# Fitting a nanobody to a bacterial UPF0310 protein

The nanobody covers a helix near the C-terminus of its target, the UPF0310 protein ASC76_22905 from Pseudomonadota, along with the following loop and neighbouring patches. The helix presents aspartates, then small nonpolar side chains.

Target sequence: MADWIAVASAEHVEIGRRLGFMQVGHGKGAPLKRLHAGDRVAYYSPVRVFGGKDFCQAFTAVGTVRDERVYQGDMGGGFQPFRRDVDWFDAQEAPIRPLLESLAFIDGKTNWGYAFRFGLLKVSADDMDVIAAAMRANVPVDA

Starting nanobody: QVQLVESGGGLVQAGGSLRLSCAASGFTISDYNMAWFRRAPGKEREFVAAILRVKDLTFYTDSVKGRFTISRDHAKNTVSLQMNSLRPEDTAVYYCAAAERFINSENSYDYWGQGTRVTVSA

The two are predicted to dock like this:
Amino acid sequence: MADWIAVASAEHVEIGRRLGFMQVGHGKGAPLKRLHAGDRVAYYSPVRVFGGKDFCQAFTAVGTVRDERVYQGDMGGGFQPFRRDVDWFDAQEAPIRPLLESLAFIDGKTNWGYAFRFGLLKVSADDMDVIAAAMRANVPVDA
Amino acid sequence: QVQLVESGGGLVQAGGSLRLSCAASGFTISDYNMAWFRRAPGKEREFVAAILRVKDLTFYTDSVKGRFTISRDHAKNTVSLQMNSLRPEDTAVYYCAAAERFINSENSYDYWGQGTRVTVSA
Repeated sequence: MADWIAVASAEHVEIGRRLGFMQVGHGKGAPLKRLHAGDRVAYYSPVRVFGGKDFCQAFTAVGTVRDERVYQGDMGGGFQPFRRDVDWFDAQEAPIRPLLESLAFIDGKTNWGYAFRFGLLKVSADDMDVIAAAMRANVPVDA
Repeated sequence: QVQLVESGGGLVQAGGSLRLSCAASGFTISDYNMAWFRRAPGKEREFVAAILRVKDLTFYTDSVKGRFTISRDHAKNTVSLQMNSLRPEDTAVYYCAAAERFINSENSYDYWGQGTRVTVSA
């Protein structure tokens, strides 16, 4: 079992959160194949809207990868992004800045945003526990 | 045999304070995330506070933030909840719980105490 941070705008995260899936790297499949059922995943959103000026700089979703299936969606115009289904927890947005001293993968670096440059990052179970607690994550009773 | 035993509950007037204690046996609390939950009459059990294995970081539900303090004593293998500025809506049975992975949801906790009753009179 492993723990991951994926990167997307808050608006894109909201779509996946509502529909029960995740995408990374503008729909790439290879990064998704690194995840396994039962792995925890959290989204970090640097901005509210892709390409916009509204900074978010917060963790915006957290959940567990539901199964091993990597599949393609259909978003029209020939865009068929790769997806994985995620059981997203009921959780609140949590700003990253109060957590910087508590997250080991940051390691106190002032250029902490560089950790998110590739869109998918493996993290420790302890780091994920900090993120989930800050987000007040609740596993649904029926999950 | 794993056991969590809460103590320190009782009757207190609004504005008062209580300190709950949770003694753990059969496991080392240093290896776990520890939490307090509560169940008010007619309601589902809800998260109150947690103290994580990572750096003893603490997290609180909004209604108790600034009034309650969770702490633990690794040498005594105990977790405590200091409850200040108590309100009638804090009346509940309080439960100590332990989990290897932190999530607020009660179904993720491996071990539970039997609870201690706190009554806050107006």

Nothing here rests on measurement: all structures and outcomes are computed predictions. Numbering runs sequentially along each chain, without an antibody scheme. Target residues are labelled as such, and all others belong to the binder. Each mutant is compared with its parent, the best design so far.

## The target helix and its flanks

Problem: Does Leu52Phe+Phe59Met compromise binding relative to the starting design?

Solution: Yes, predicted binding suffers badly. In the parent's CDR2, Leu52 rests on target Val130 and Phe59 covers target Ala133 and Ala134. The mutant cannot be placed reliably. Added bulk at 52 or loss of the ring at 59 could spoil the fit against the helix.

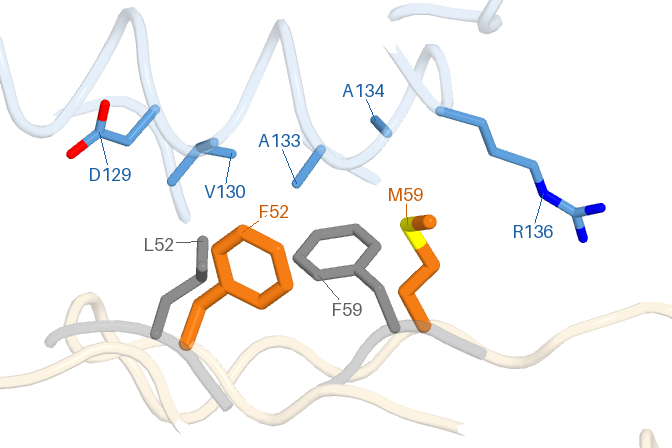
Leu52Phe+Phe59Met near target Val130, Ala133 and Ala134, with old side chains gray, new ones orange and target residues blue. Dashes in these pictures mark polar contacts in a single prediction; the text follows the consensus of the predictions, so the two can differ.

Problem: Does Arg53Tyr+Phe102Asp make the nanobody a weaker binder?

Solution: Yes, it is predicted to be far weaker. Arg53 in CDR2 forms a salt bridge with target Asp126, while Phe102 in CDR3 lies against target Asp129, Ala132 and Ala133. No dependable complex emerges for the mutant. Removing a positive charge and adding a negative one plausibly suits this acidic helix poorly.

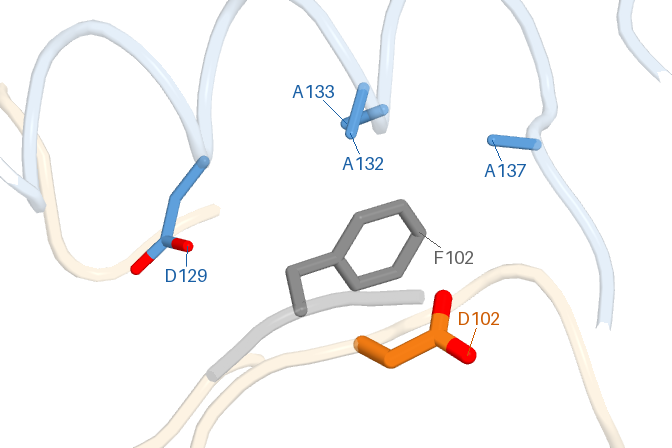
Phe102Asp with target Asp129, Ala132, Ala133 and Ala137.

Problem: Does Leu52Tyr+Arg101Ala render the nanobody less effective at binding?

Solution: Yes, much less effective in the prediction. The parent sets Leu52 against target Val130, and CDR3's Arg101 against target Arg40 despite their like charges. Alanine would remove that repulsion but also the packing, while tyrosine may crowd the helix. The mutant's placement is too uncertain to tell.

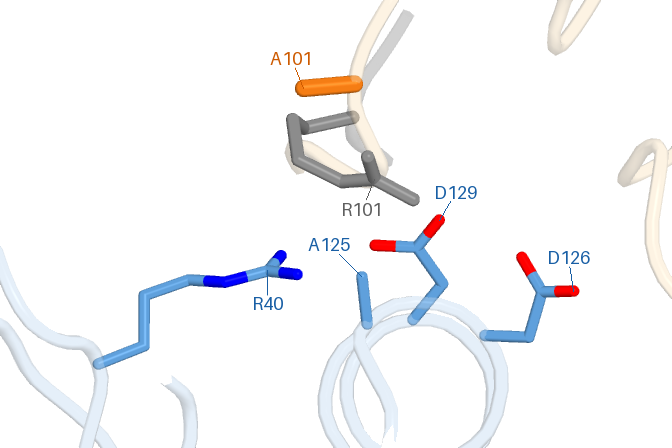
Arg101Ala, laid onto the earlier design's pose, with target Arg40, Asp126 and Asp129.

## The C-terminal loop and the CDR2 edge

Problem: Does the Ile103Leu+Asn104Ile mutant represent an improvement in binding?

Solution: Yes, a predicted improvement, and it becomes the parent. In CDR3, Leu103 keeps isoleucine's contact with target Phe89 and adds target Ala137. Ile104 retains the backbone hydrogen bond to target Ala137 and the contact with target Arg136, while its other packing moves from target Ala137 to Asn138. Val54 loses touch with target Val130. Better nonpolar fit along the loop may explain the gain, but neither substitution is isolated.

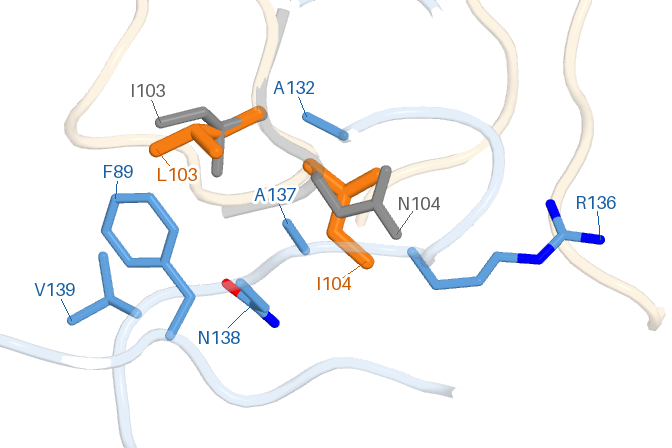
Ile103Leu+Asn104Ile with target Phe89, Arg136, Ala137 and Asn138.

Problem: Is binding lower or higher after Arg53Phe+Leu103Met?

Solution: Far lower, as computed. Phenylalanine cannot reproduce Arg53's salt bridge to target Asp126, and flexible methionine may fit target Phe89 and Ala137 less well than Leu103. Without a trustworthy model of the complex, either could be responsible.

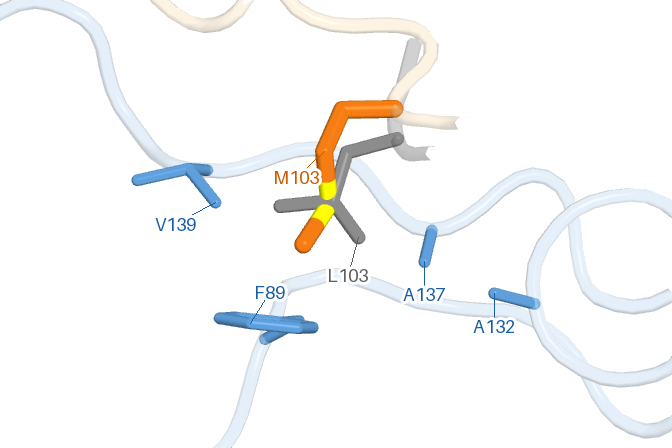
Leu103Met with target Phe89, Ala132, Ala137 and Val139.

Problem: Does Arg101Gln+Ile104Asp compromise binding relative to the parent?

Solution: Yes, the predicted loss is large. Gln101 still leans on target Arg40, now without charge repulsion. Asp104, however, gives up isoleucine's contacts with target Arg136, Ala137 and Asn138, and Ser105 loses its backbone hydrogen bond to target Asn138. This loosening along the loop is a likely cause.

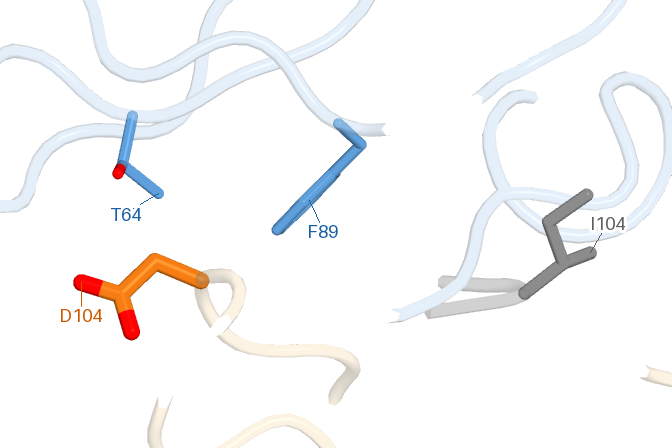
Ile104Asp, with the old binder laid onto the new pose, beside target Thr64 and Phe89.

Problem: Does Lys55Arg+Asn107Val make the nanobody a weaker binder?

Solution: No, it is predicted to be much stronger, and both substitutions carry forward. In CDR2, Lys55 bonds to the backbone of target Glu101 and pairs with target Asp107, whereas Arg55 bonds to the backbone of target Ser102. In CDR3, Val107 settles against target Val139, which asparagine only grazed.

Elsewhere, Arg101 and Ser105 gain hydrogen bonds to the backbones of target Gly38 and Val139, respectively, while some contacts with target Ala134 and Asn138 lapse. Burying valine against valine is a plausible benefit, though the credit belongs to the pair of substitutions.

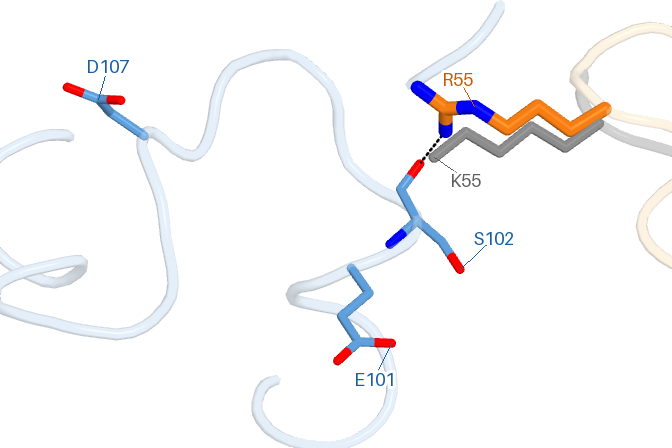
Lys55Arg with target Glu101, Ser102 and Asp107.

Problem: Does Phe59Ala+Ser105Leu render the nanobody less effective at binding?

Solution: Yes, it is expected to be far less effective. Ala59 scarcely reaches target Ala133, which the ring covered. Leu105 loses serine's hydrogen bonds to target Asn138 and Val139 and finds no lasting contact. The binder shifts, and new contacts elsewhere apparently cannot replace the ring and the hydroxyl.

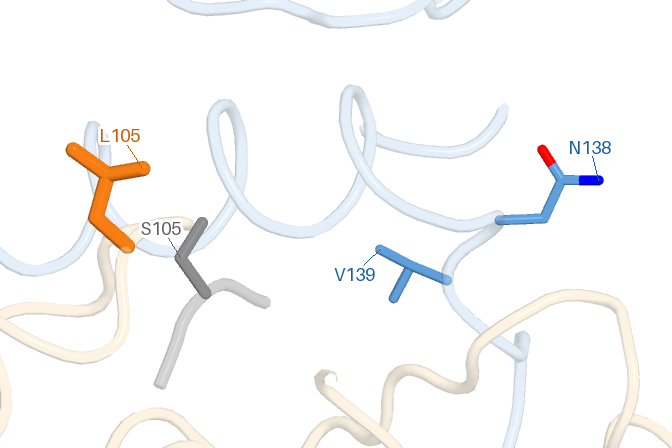
Ser105Leu with target Asn138 and Val139.

## CDR3 across helix and loop

Problem: Does the Ile104Ser mutant represent an improvement in binding?

Solution: No, a large predicted regression. Serine preserves the backbone hydrogen bond with target Ala137 and still touches target Asn138, but no longer packs against target Arg136. The backbone bond alone seems insufficient. A larger nonpolar side chain probably helps by covering the hydrocarbon part of that arginine.

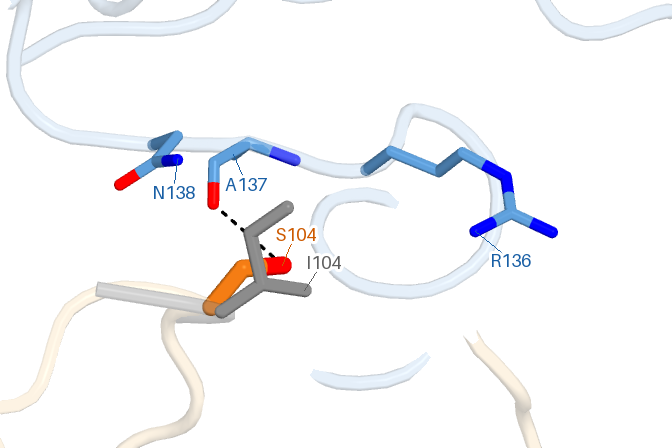
Ile104Ser with target Arg136, Ala137 and Asn138.

Problem: Is binding lower or higher after Phe102Met?

Solution: Predicted binding is much lower. Methionine keeps the backbone hydrogen bond and packing with target Asp129 but loses target Ala132 and Ala133. The binder moves, and Leu103 leaves target Phe89 and Ala137. A flat ring over these small alanines may both cover the helix and position its neighbour.

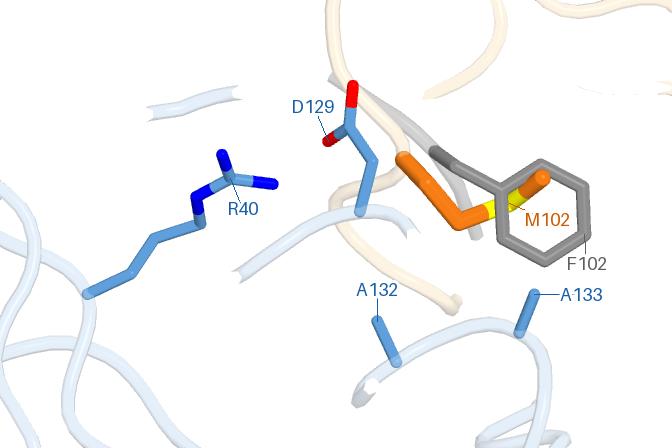
Phe102Met with target Arg40, Asp129, Ala132 and Ala133.

Problem: Does Arg101Ala+Ile104Thr compromise binding relative to the parent?

Solution: Yes, severely, according to the prediction. The parent's Arg101 touches target Met1 and Arg40 and bonds to the backbone of target Gly38, while Ile104 lies along target Arg136 and Asn138. Both replacements are smaller and may sacrifice packing, but the mutant yields no reliable arrangement to inspect.

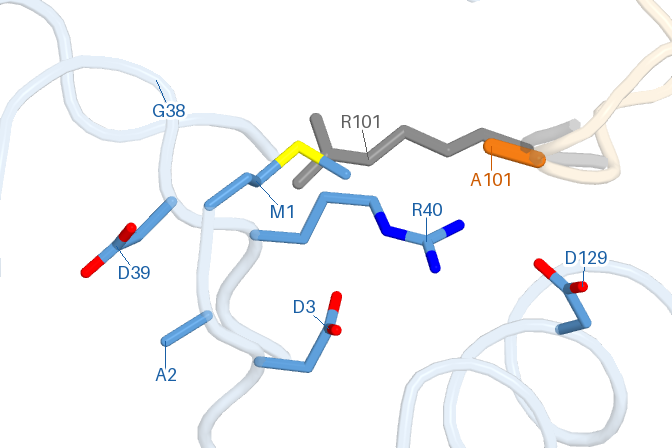
Arg101Ala with target residues including Met1, Gly38 and Arg40.

Problem: Does Arg55Lys+Leu103Asp make the nanobody a weaker binder?

Solution: Yes, it is modelled as weaker. Lys55 moves the hydrogen bond from the backbone of target Ser102 back to target Glu101. Asp103 trades packing on target Phe89 and Ala137 for a salt bridge with target Arg136. The binder shifts, breaking hydrogen bonds from Ile104 and Ser105 to the loop, so the new charge pair may cost more than it supplies.

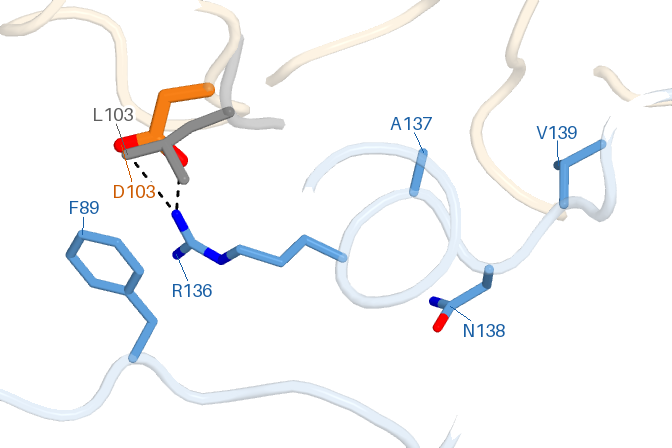
Leu103Asp with target Phe89, Arg136 and Ala137.

## Around target Val130 and Phe89

Problem: Does Leu52Val render the nanobody less effective at binding?

Solution: Yes, far less effective by prediction. Leu52 nestles against target Asp129 and Val130, and with valine no convincing complex forms. Valine is also nonpolar but shorter, so reach probably matters. The earlier aromatic replacements suggest an upper size limit too, although each came with a second substitution.

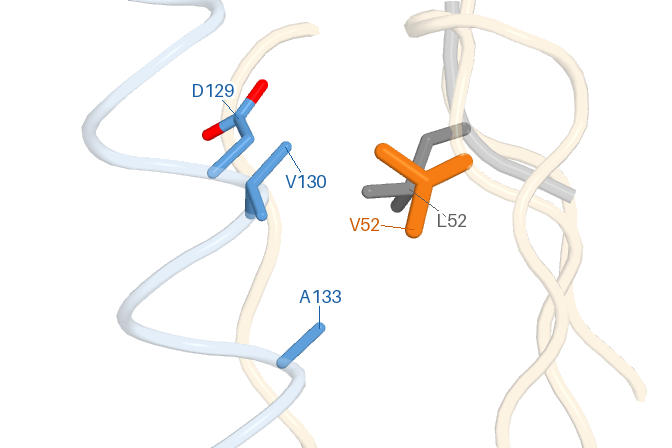
Leu52Val with target Asp129, Val130 and Ala133.

Problem: Does the Val54His mutant represent an improvement in binding?

Solution: Yes, a computed improvement, making it the new parent. Val54 in CDR2 touches only target Asp126. Histidine keeps that contact, reaches target Val130 and hydrogen-bonds to the backbone of target Ser102. Nearby, Arg55 gains a salt bridge with target Asp107, and Leu57 meets target Ser102 and Val130. A ring that can both pack and hydrogen-bond seems suited to this partly polar edge.

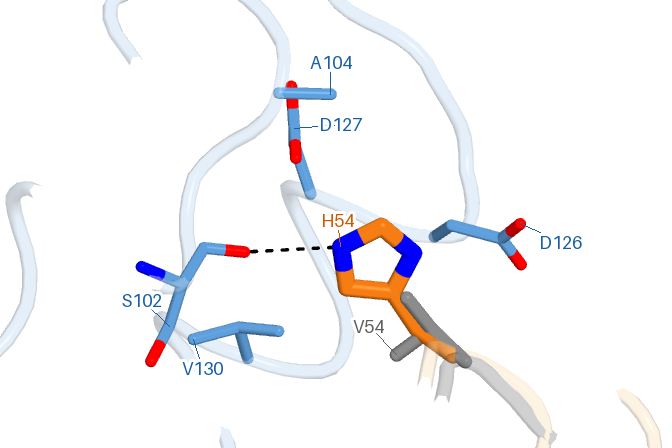
Val54His with target Ser102, Asp126, Asp127 and Val130.

Problem: Is binding lower or higher after Arg53Ala+Leu103Phe?

Solution: It is predicted to be far lower. Ala53 loses the salt bridge to target Asp126. Phe103 keeps target Phe89 but exchanges target Ala137 for target Arg40 and Val139. Arg55 also parts from target Asp107, and Arg101 from target Gly38. Lost charge pairing is a plausible cause, though the larger ring may contribute.

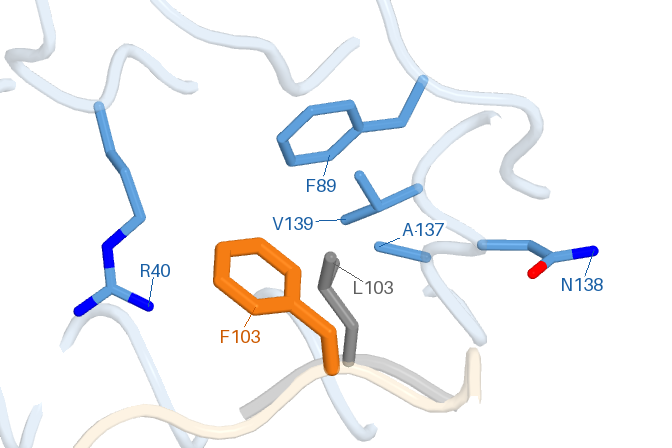
Leu103Phe with target Arg40, Phe89, Ala137 and Val139.

## Target Asp129 and the periphery

Problem: Does Phe102Met compromise binding now that the parent carries His54?

Solution: Yes, modelled binding again drops sharply. Methionine holds target Asp129 and, this time, Ala133, but still misses target Ala132. Once more, Leu103 loses target Ala137 and Arg101 its bond to target Gly38. The repetition supports the idea that the ring organizes this part of CDR3.

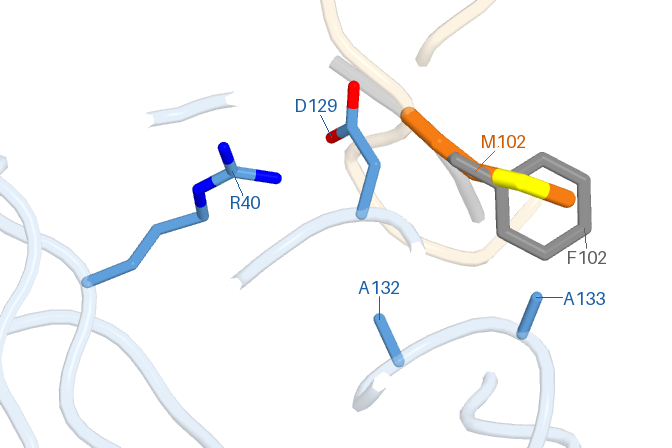
Phe102Met beside target Arg40, Asp129, Ala132 and Ala133.

Problem: Does Asn33Asp+Phe102Gly make the nanobody a weaker binder?

Solution: Yes, far weaker in the prediction. Asn33 in CDR1 and the backbone of Phe102 both hydrogen-bond to target Asp129 in the parent. The mutant has no well-defined position on the target. Asp33 could repel its former partner, while glycine removes the ring and adds flexibility.

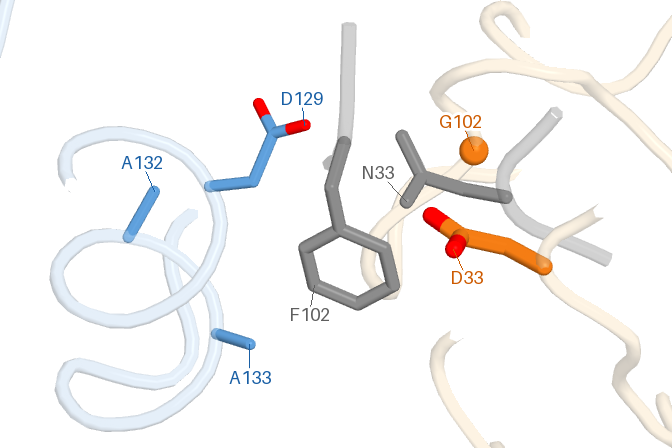
Asn33Asp+Phe102Gly with target Asp129, Ala132 and Ala133.

Problem: Does Asp110Gln render the nanobody less effective at binding?

Solution: No, it is predicted to be about equally effective, and the parent is kept. Neither side chain at this CDR3 position makes a persistent target contact, which probably explains why removing the charge matters little.

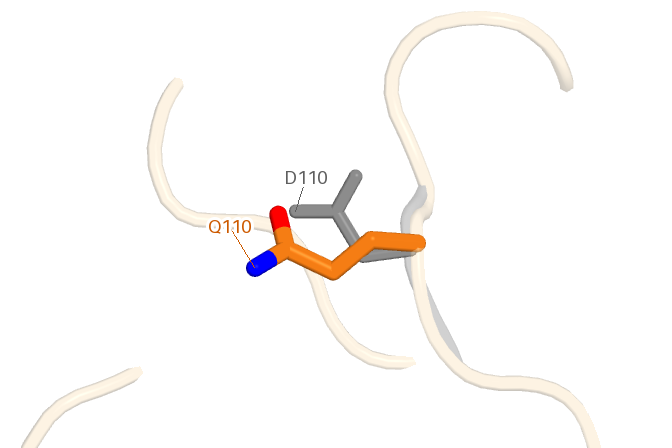
Asp110Gln, with no target residue close enough to draw.

## What this surface wants

The best design overall carries Val54His+Lys55Arg+Ile103Leu+Asn104Ile+Asn107Val and is predicted to bind far better than the starting nanobody.

Final sequence: QVQLVESGGGLVQAGGSLRLSCAASGFTISDYNMAWFRRAPGKEREFVAAILRHRDLTFYTDSVKGRFTISRDHAKNTVSLQMNSLRPEDTAVYYCAAAERFLISEVSYDYWGQGTRVTVSA

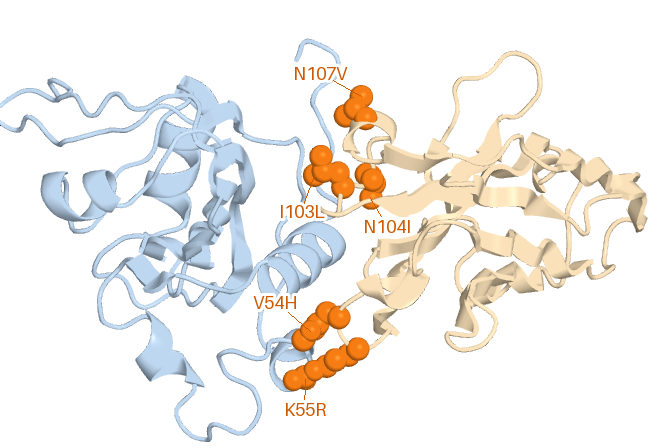
The final complex, with the target pale blue, the binder pale orange and side chains that differ from the start as orange spheres.

Single substitutions give the clearest lessons. The predictions favor a phenylalanine ring at 102 over target Ala132 and Ala133, leucine's reach at 52 against target Val130, a substantial nonpolar side chain at 104 beside target Arg136, and histidine at 54 for both packing and hydrogen bonding.

Paired substitutions give less certain support to nonpolar Leu103 and Val107 against target Phe89 and Val139, positive Arg53 and Arg55 facing target Asp126 and Asp107, aromatic Phe59, long Arg101, and small hydrogen-bonding Asn33 and Ser105.

The predictions discourage shortening the packing side chains, replacing the ring at 102 with methionine, or introducing aspartate at the contact positions tried. They favor close nonpolar fit over the helix and loop, bordered by hydrogen bonds and positive charges that meet the target's aspartates.